# Side-chain recognition in a minibinder for Peptidase M15

The target is Peptidase M15 from Bacteroidota.

Target sequence: MNMHLSTLQMLQQARTIAGIPFKINSGYRTKAHNAKVGGVKNSSHTRGYAIDIATTTATQPKIIAALRSAGFRRIGIYKSFVHADNDPSLPTPATWYY

Starting minibinder sequence: MSRTERTAIAAISENAGLLDELEQSPGSEETRRKHRATMRAIRIAARILRAQGNEEGYRRVKESLQAENGMNIDVELAAADD

The two are predicted to dock like this:
């Protein structure tokens, strides 16, 4: 079992819009793997809706814009990566940053 | 493994849960504070290892952070304002 098709389609669309390579740090996690890396129960990654994409200061604005244009409405902005999900069980829209 | 490296590994483990908590409750000030403190500890440890010339320790911290948190320590250090 992998990510939801709609999430993969949105990711592919975001890659096309951005026109730059995406390095995926994390996508679907099994429940066992999620526990091993210290994730919370029922993370959007275990439900197959979430993607963490590696970014630099230079690439991040374009990647964020592409993710939003592709339809991701939940965006977590960190210094070296961006989290995006379209998990229907979580509050939407949401943007957070650190 | 040095004490500095062990400190970083422990902080990285704690940070994994904090990242997922932020996903669930982005407005949680307590979780934000813990995440900031945890990231500061990781950055400090990485700087100490580099200053000591401990390349293997730095590499192990970099690999652990990438694997457990999906973060690049070199980018984190360059972007930090501390």
């Amino acid at each position: 079992m992998n990510m939801h098709l709609s999430t993969l389609q949105m990711l592919q669309q975001a890659r096309t819009i951005a026109g730059i390579p995406f390095k995926i740090n994390s996508g679907y996690r099994t429940k066992a793997h999620n526990a091993k890396v210290g994730g919370v129960k029922n993370s959007s990654h275990t439900r197959g809706y979430a993607i963490d994409i590696a970014t630099t200061t230079a690439t991040q604005p374009k990647i964020i814009a592409a993710l939003r244009s592709a339809g991701f409405r939940r965006i977590g902005i960190y210094k070296s990566f961006v989290h995006a999900d379209n998990d229907p069980s979580l509050p939407t829209p949401a943007t957070w940053y650190y | 493994m040095s004490r500095t490296e062990r400190t970083a590994i422990a902080a990285i483990s704690e940070n994994a849960g904090l990242l997922d908590e932020l996903e669930q409750s982005p407005g949680s000030e307590e979780t934000r504070r813990k995440h900031r403190a945890t990231m500061r500890a990781i950055r400090i440890a990485a700087r100490i290892l580099r200053a000591q010339g401990n390349e293997e320790g730095y590499r192990r911290v970099k690999e652990s952070l990438q694997a457990e948190n999906g973060m690049n320590i070199d980018v984190e250090l360059a972007a930090a304002d501390d």

All structures and binding effects described here were predicted by computation, not measured.

## 1. P26Y

With P26Y, the predicted association of the binder with the target deteriorated. The binder's loop residue P26 had rested against target W96, whereas the variant could not be placed reliably. Proline is compact and restricts the backbone, so tyrosine may have crowded the site or loosened the loop. The starting design remained the template.

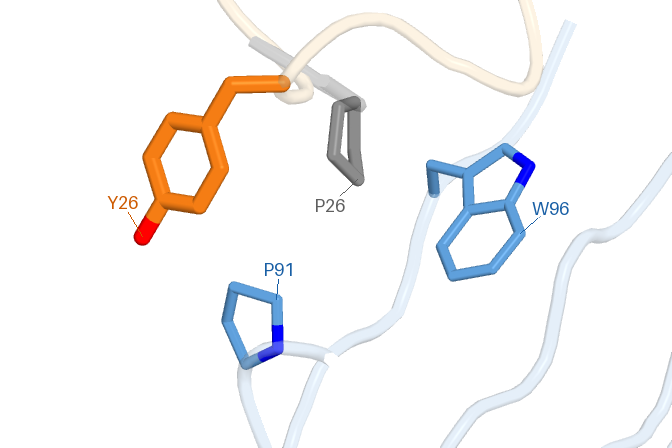
P26Y laid onto the earlier pose near target P91 and W96, with the old side chain gray, the new one orange and target residues blue. The close-ups each come from a single predicted structure, whose polar contacts are dashed; the description keeps to bonds found in a majority of the models.

## 2. H35R/A67S/A79G

Once H35R/A67S/A79G was introduced, the modelled interaction weakened. In the template, binder H35 lay against target Y98 and binder A79 against target K79, while A67 had no steady partner. The variant's pose was uncertain. Losing a ring beside tyrosine or putting flexible glycine in a helix could each have been costly, and the swaps were dropped together.

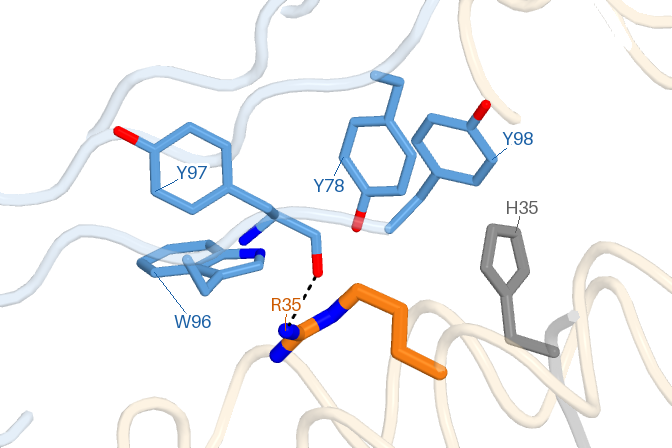
H35R with target Y78, W96, Y97 and Y98.

## 3. Q24E

Engagement of the target by the Q24E variant was predicted to intensify. Q24, in the binder's first helix, had leaned on target V40. Glutamate instead formed a salt bridge with target R47 and touched L90. The two side chains are similar in size, so the added charge facing an arginine probably explained the gain. This variant became the template.

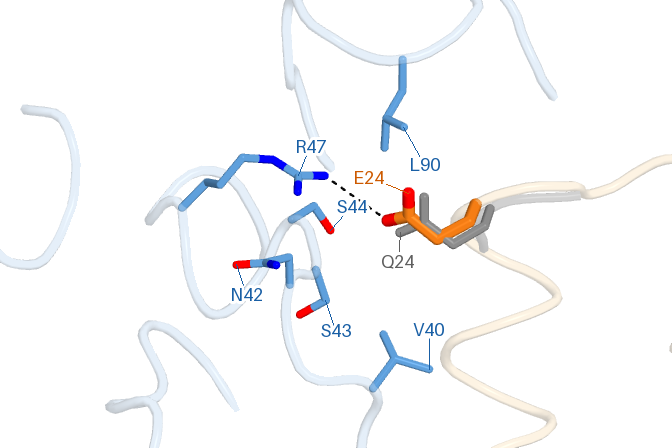
Q24E with target V40, N42, S43, S44, R47 and L90.

## 4. I9E/Q66F/D74E

I9E/Q66F/D74E lowered the binder's expected potency relative to the template. In the third helix, Q66 gave up a hydrogen bond to target N25, and phenylalanine settled against target K23 and N25. Binder positions 9 and 74 had no steady contact before or after. The loss could not be assigned to one swap, and none was kept.

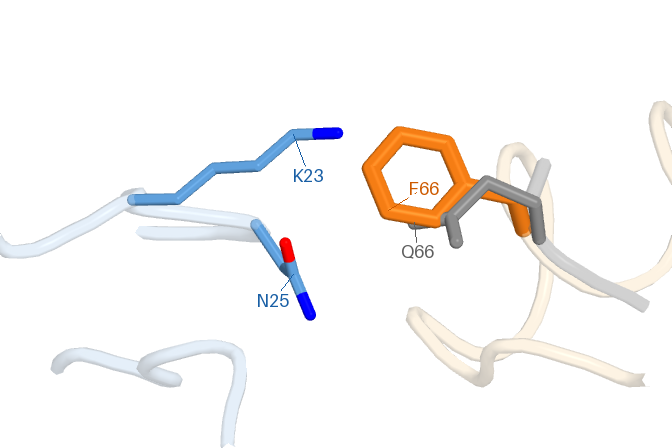
Q66F with target K23 and N25.

## 5. G17D/Q66F/G70H

For the binder carrying G17D/Q66F/G70H, the computed association was favored over the template. In the first helix, G17 had made a backbone hydrogen bond with target G38; aspartate formed salt bridges with target K31 and K36. The loop residue G70 had bonded to target N25 through its backbone; histidine lay against target N25, R29 and D52 and hydrogen-bonded to D52. F66 again traded glutamine's hydrogen bond for contact with N25.

Elsewhere, binder L19 met target R29, and binder D20 and E23 gained salt bridges with target K31 and R29, respectively. Acids facing basic residues, and a polar ring where there had been no side chain, plausibly helped, although no swap was isolated. All three entered the template.

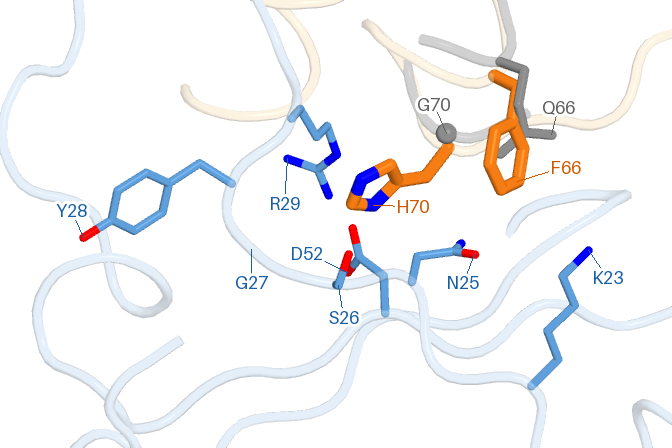
G70H and Q66F with target residues including N25, R29 and D52.

## 6. R60S/A80D

With R60S/A80D, the predicted association held about level. Binder A80 had only grazed target K79, and aspartate made a salt bridge with it. Position 60 had no steady partner either way. Meanwhile, binder D20 lost its bridge to target K31 and binder E68 its contact with target A32, perhaps offsetting the new pair. The template was unchanged.

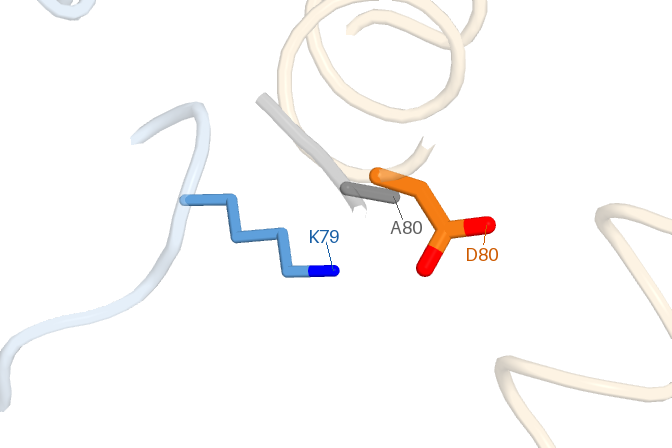
A80D with target K79.

## 7. A11L/L22H/V75A

Once A11L/L22H/V75A was introduced, the modelled interaction weakened sharply. Binder L22 had rested on target Y78; histidine hydrogen-bonded to it and reached target W96. Binder V75 had sat against target T56 and S80, but alanine only brushed S80. Position 11 stayed out of steady contact. Binder E23 gained hydrogen bonds to target S44 while leaving W96. The new polar contacts may have been poor compensation for lost nonpolar packing, and the variant was set aside.

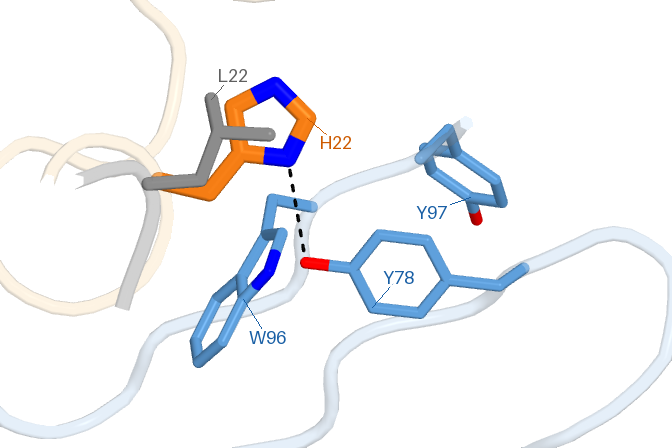
L22H with target Y78, W96 and Y97.

## 8. E21A/L22M/E23R

Engagement by the E21A/L22M/E23R variant was predicted to wane greatly. Binder E23 had formed a salt bridge with target R29, hydrogen-bonded to H83 and lain against W96, despite the like charge of target D52 nearby. Binder L22 had met target Y78, and E21 had skimmed target V40. No dependable pose emerged for the variant. Reversing the charge beside R29 was a plausible cause, but the other swaps could have contributed. None was retained.

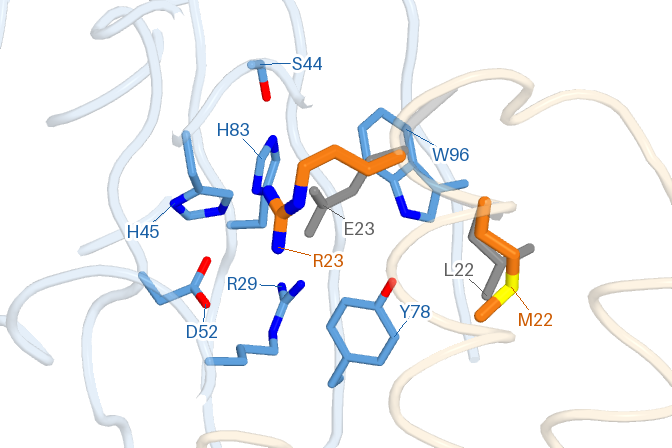
E23R and L22M laid onto the earlier pose, with target residues including R29, Y78, H83 and W96.

## 9. N69S/N72D

N69S/N72D left the binder far less potent than the template in the prediction. Binder N69 had lightly touched target R29 and F81, and the backbone of N72 had hydrogen-bonded to target S80. The variant's placement was unreliable. These modest contacts did not explain so large a loss, and both asparagines stayed.

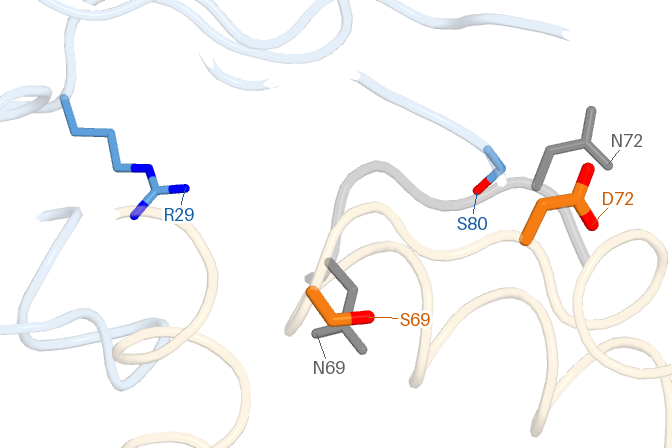
N72D and N69S with target R29 and S80.

## 10. E21V

For the binder carrying E21V, the computed association was strongly disfavored. Binder E21 had made only glancing contact with target V40, yet the valine variant had no trustworthy pose. Since the alanine-containing variant of step 8 also fared badly, glutamate may have mattered through its charge or its support of the first helix. E21 was kept.

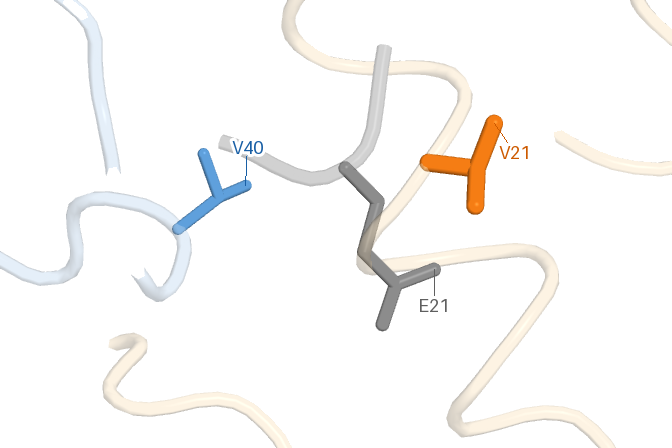
E21V with target V40.

## 11. L19M/N72T

With L19M/N72T, the predicted association deteriorated markedly. Binder L19 had lain against target R29 and Y78; methionine kept Y78 but exchanged R29 for F81. T72 preserved the backbone bond to target S80. Binder H70 gained a backbone bond to target N25, but D17 and D20 lost their salt bridges with target K31. A shift of the first helix may have been responsible, though either swap could have caused it. The template stood.

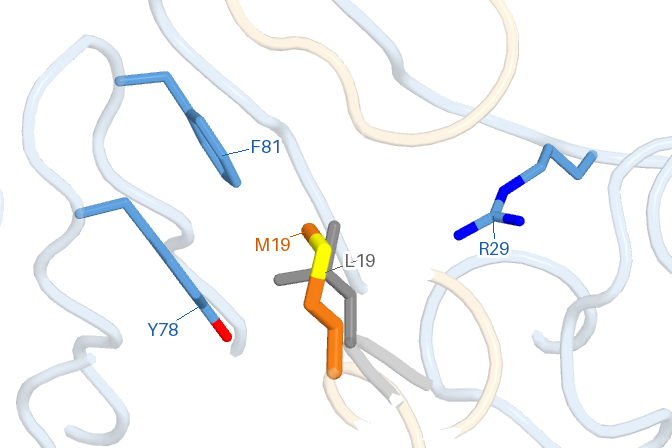
L19M with target R29, Y78 and F81.

## 12. A46S/R60S

Once A46S/R60S was introduced, the modelled interaction strengthened. Neither position, in the binder's second and third helices, touched the target steadily before or after, although binder R32 gained contact with target Y98. The effect was presumably indirect. R60S had also appeared in the neutral step 6, but neither serine was tested alone. Both joined the template.

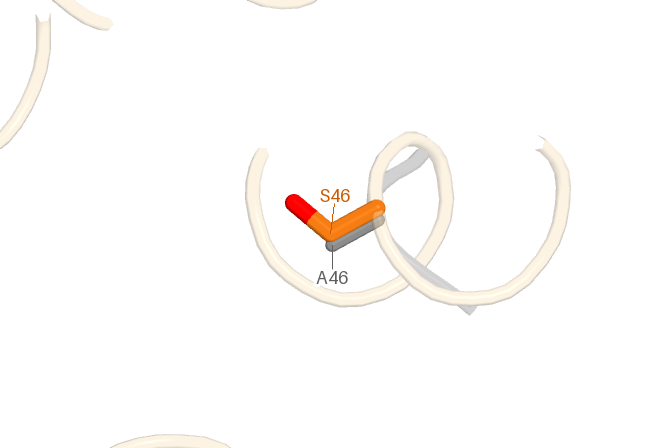
A46S, with no target residue close enough to be drawn.

## 13. L22H

Engagement by the L22H variant was predicted to wane. In this template, binder L22 only brushed target Y78 and W96. Histidine made fuller contact with target W96 and Y98, but binder D20 lost its bridge to target K31. The more polar ring may have shifted the helix to the cost of that pairing. Leucine remained.

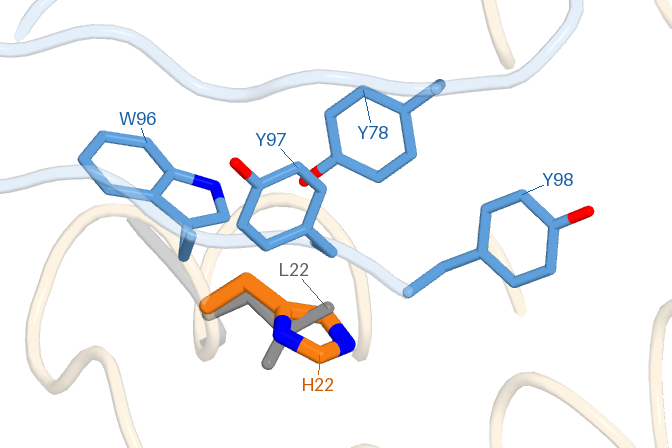
L22H with target Y78, W96, Y97 and Y98.

## 14. N69S

N69S made the binder's expected potency much lower than the template's. Serine, like asparagine, only skimmed target R29 and F81. Binder E76 gained contact with target K79, but binder D17 lost its bridge to target K31 and binder H35 left target Y78. Together with step 9, this suggested that asparagine helped shape the end of the third helix and so position other contacts. N69 was retained.

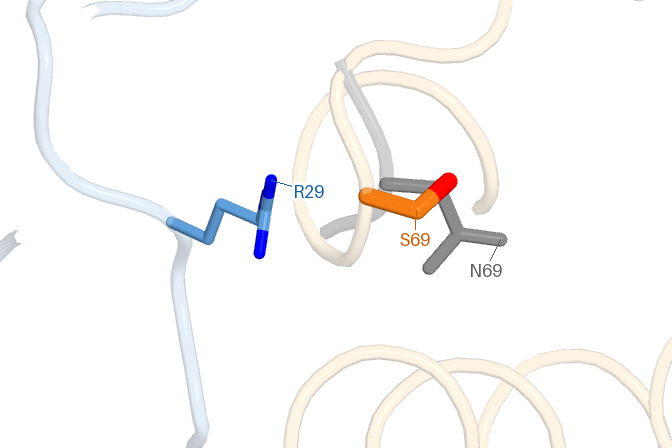
N69S with target R29.

## 15. E14V

For the binder carrying E14V, the computed association was heavily disfavored. Binder E14 had no steady target partner, and the variant could not be positioned with confidence. Contacts offered no explanation; valine's poorer fit to a helix or the lost negative charge may have mattered. The swap was discarded.

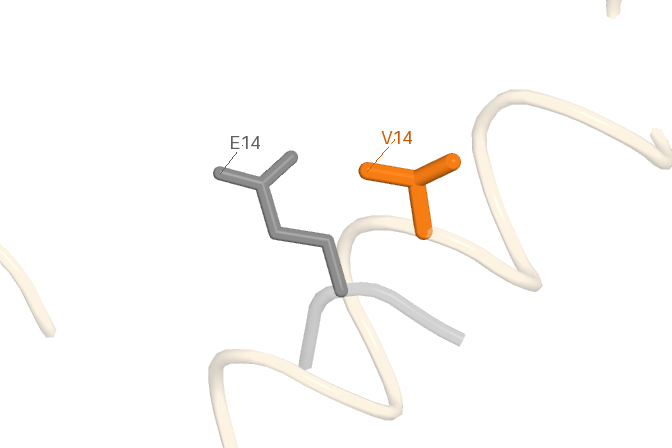
E14V laid onto the earlier pose, with no target residue close enough to be drawn.

## 16. L22H/S64L

With L22H/S64L, the predicted association deteriorated severely. Histidine replaced binder L22's light contacts with target Y78 and W96 by firmer contact with W96. At position 64, previously without a steady partner, leucine reached target H33. The drop exceeded that of L22H alone, suggesting that S64L added a penalty, which the contacts did not explain. Neither swap was kept.

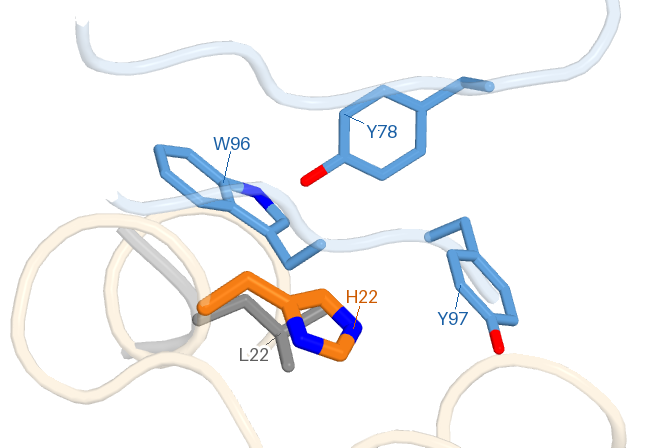
L22H with target Y78, W96 and Y97.

## What the target wants from a binder

The best design was the template from step 12, carrying G17D/Q24E/A46S/R60S/Q66F/G70H. Its modelled interface was confident, and it was predicted to bind far better than the starting design.

Final sequence: MSRTERTAIAAISENADLLDELEESPGSEETRRKHRATMRAIRIASRILRAQGNEEGYRSVKESLFAENHMNIDVELAAADD

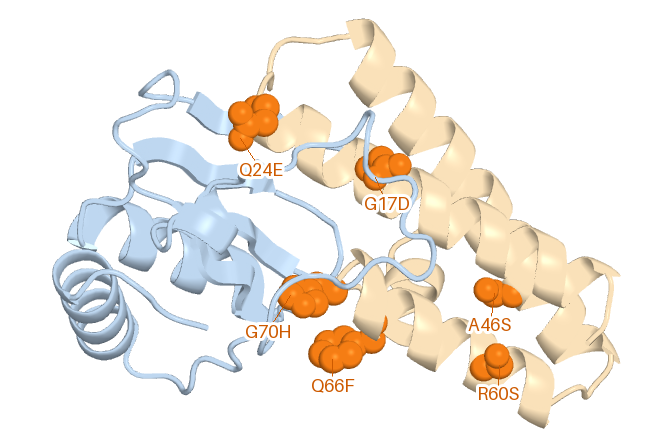
The final complex, with the target pale blue, the binder pale orange and side chains that differ from the start as orange spheres.

The predictions favored an acidic first helix, with binder D17, D20, E23 and E24 facing target K31, R29 and R47. Of the accepted swaps, only Q24E was shown to help by itself. They also favored keeping leucine at 19 and 22 near target Y78, compact P26 against target W96, and H35 beside target Y78 and Y98. Further along the binder, the preferred design placed aromatic F66 on target N25, polar H70 at target D52, the N72 backbone at target S80 and nonpolar V75 against target T56 and S80, although these positions were changed only in combination.

The predictions argued against tyrosine at binder position 26, histidine at 22, serine at 69 and valine at 14 or 21, and less conclusively against a positive charge at 23. They favored preserving the salt bridges to target K31 over adding contacts elsewhere, and treating even residues with little direct contact as potentially important.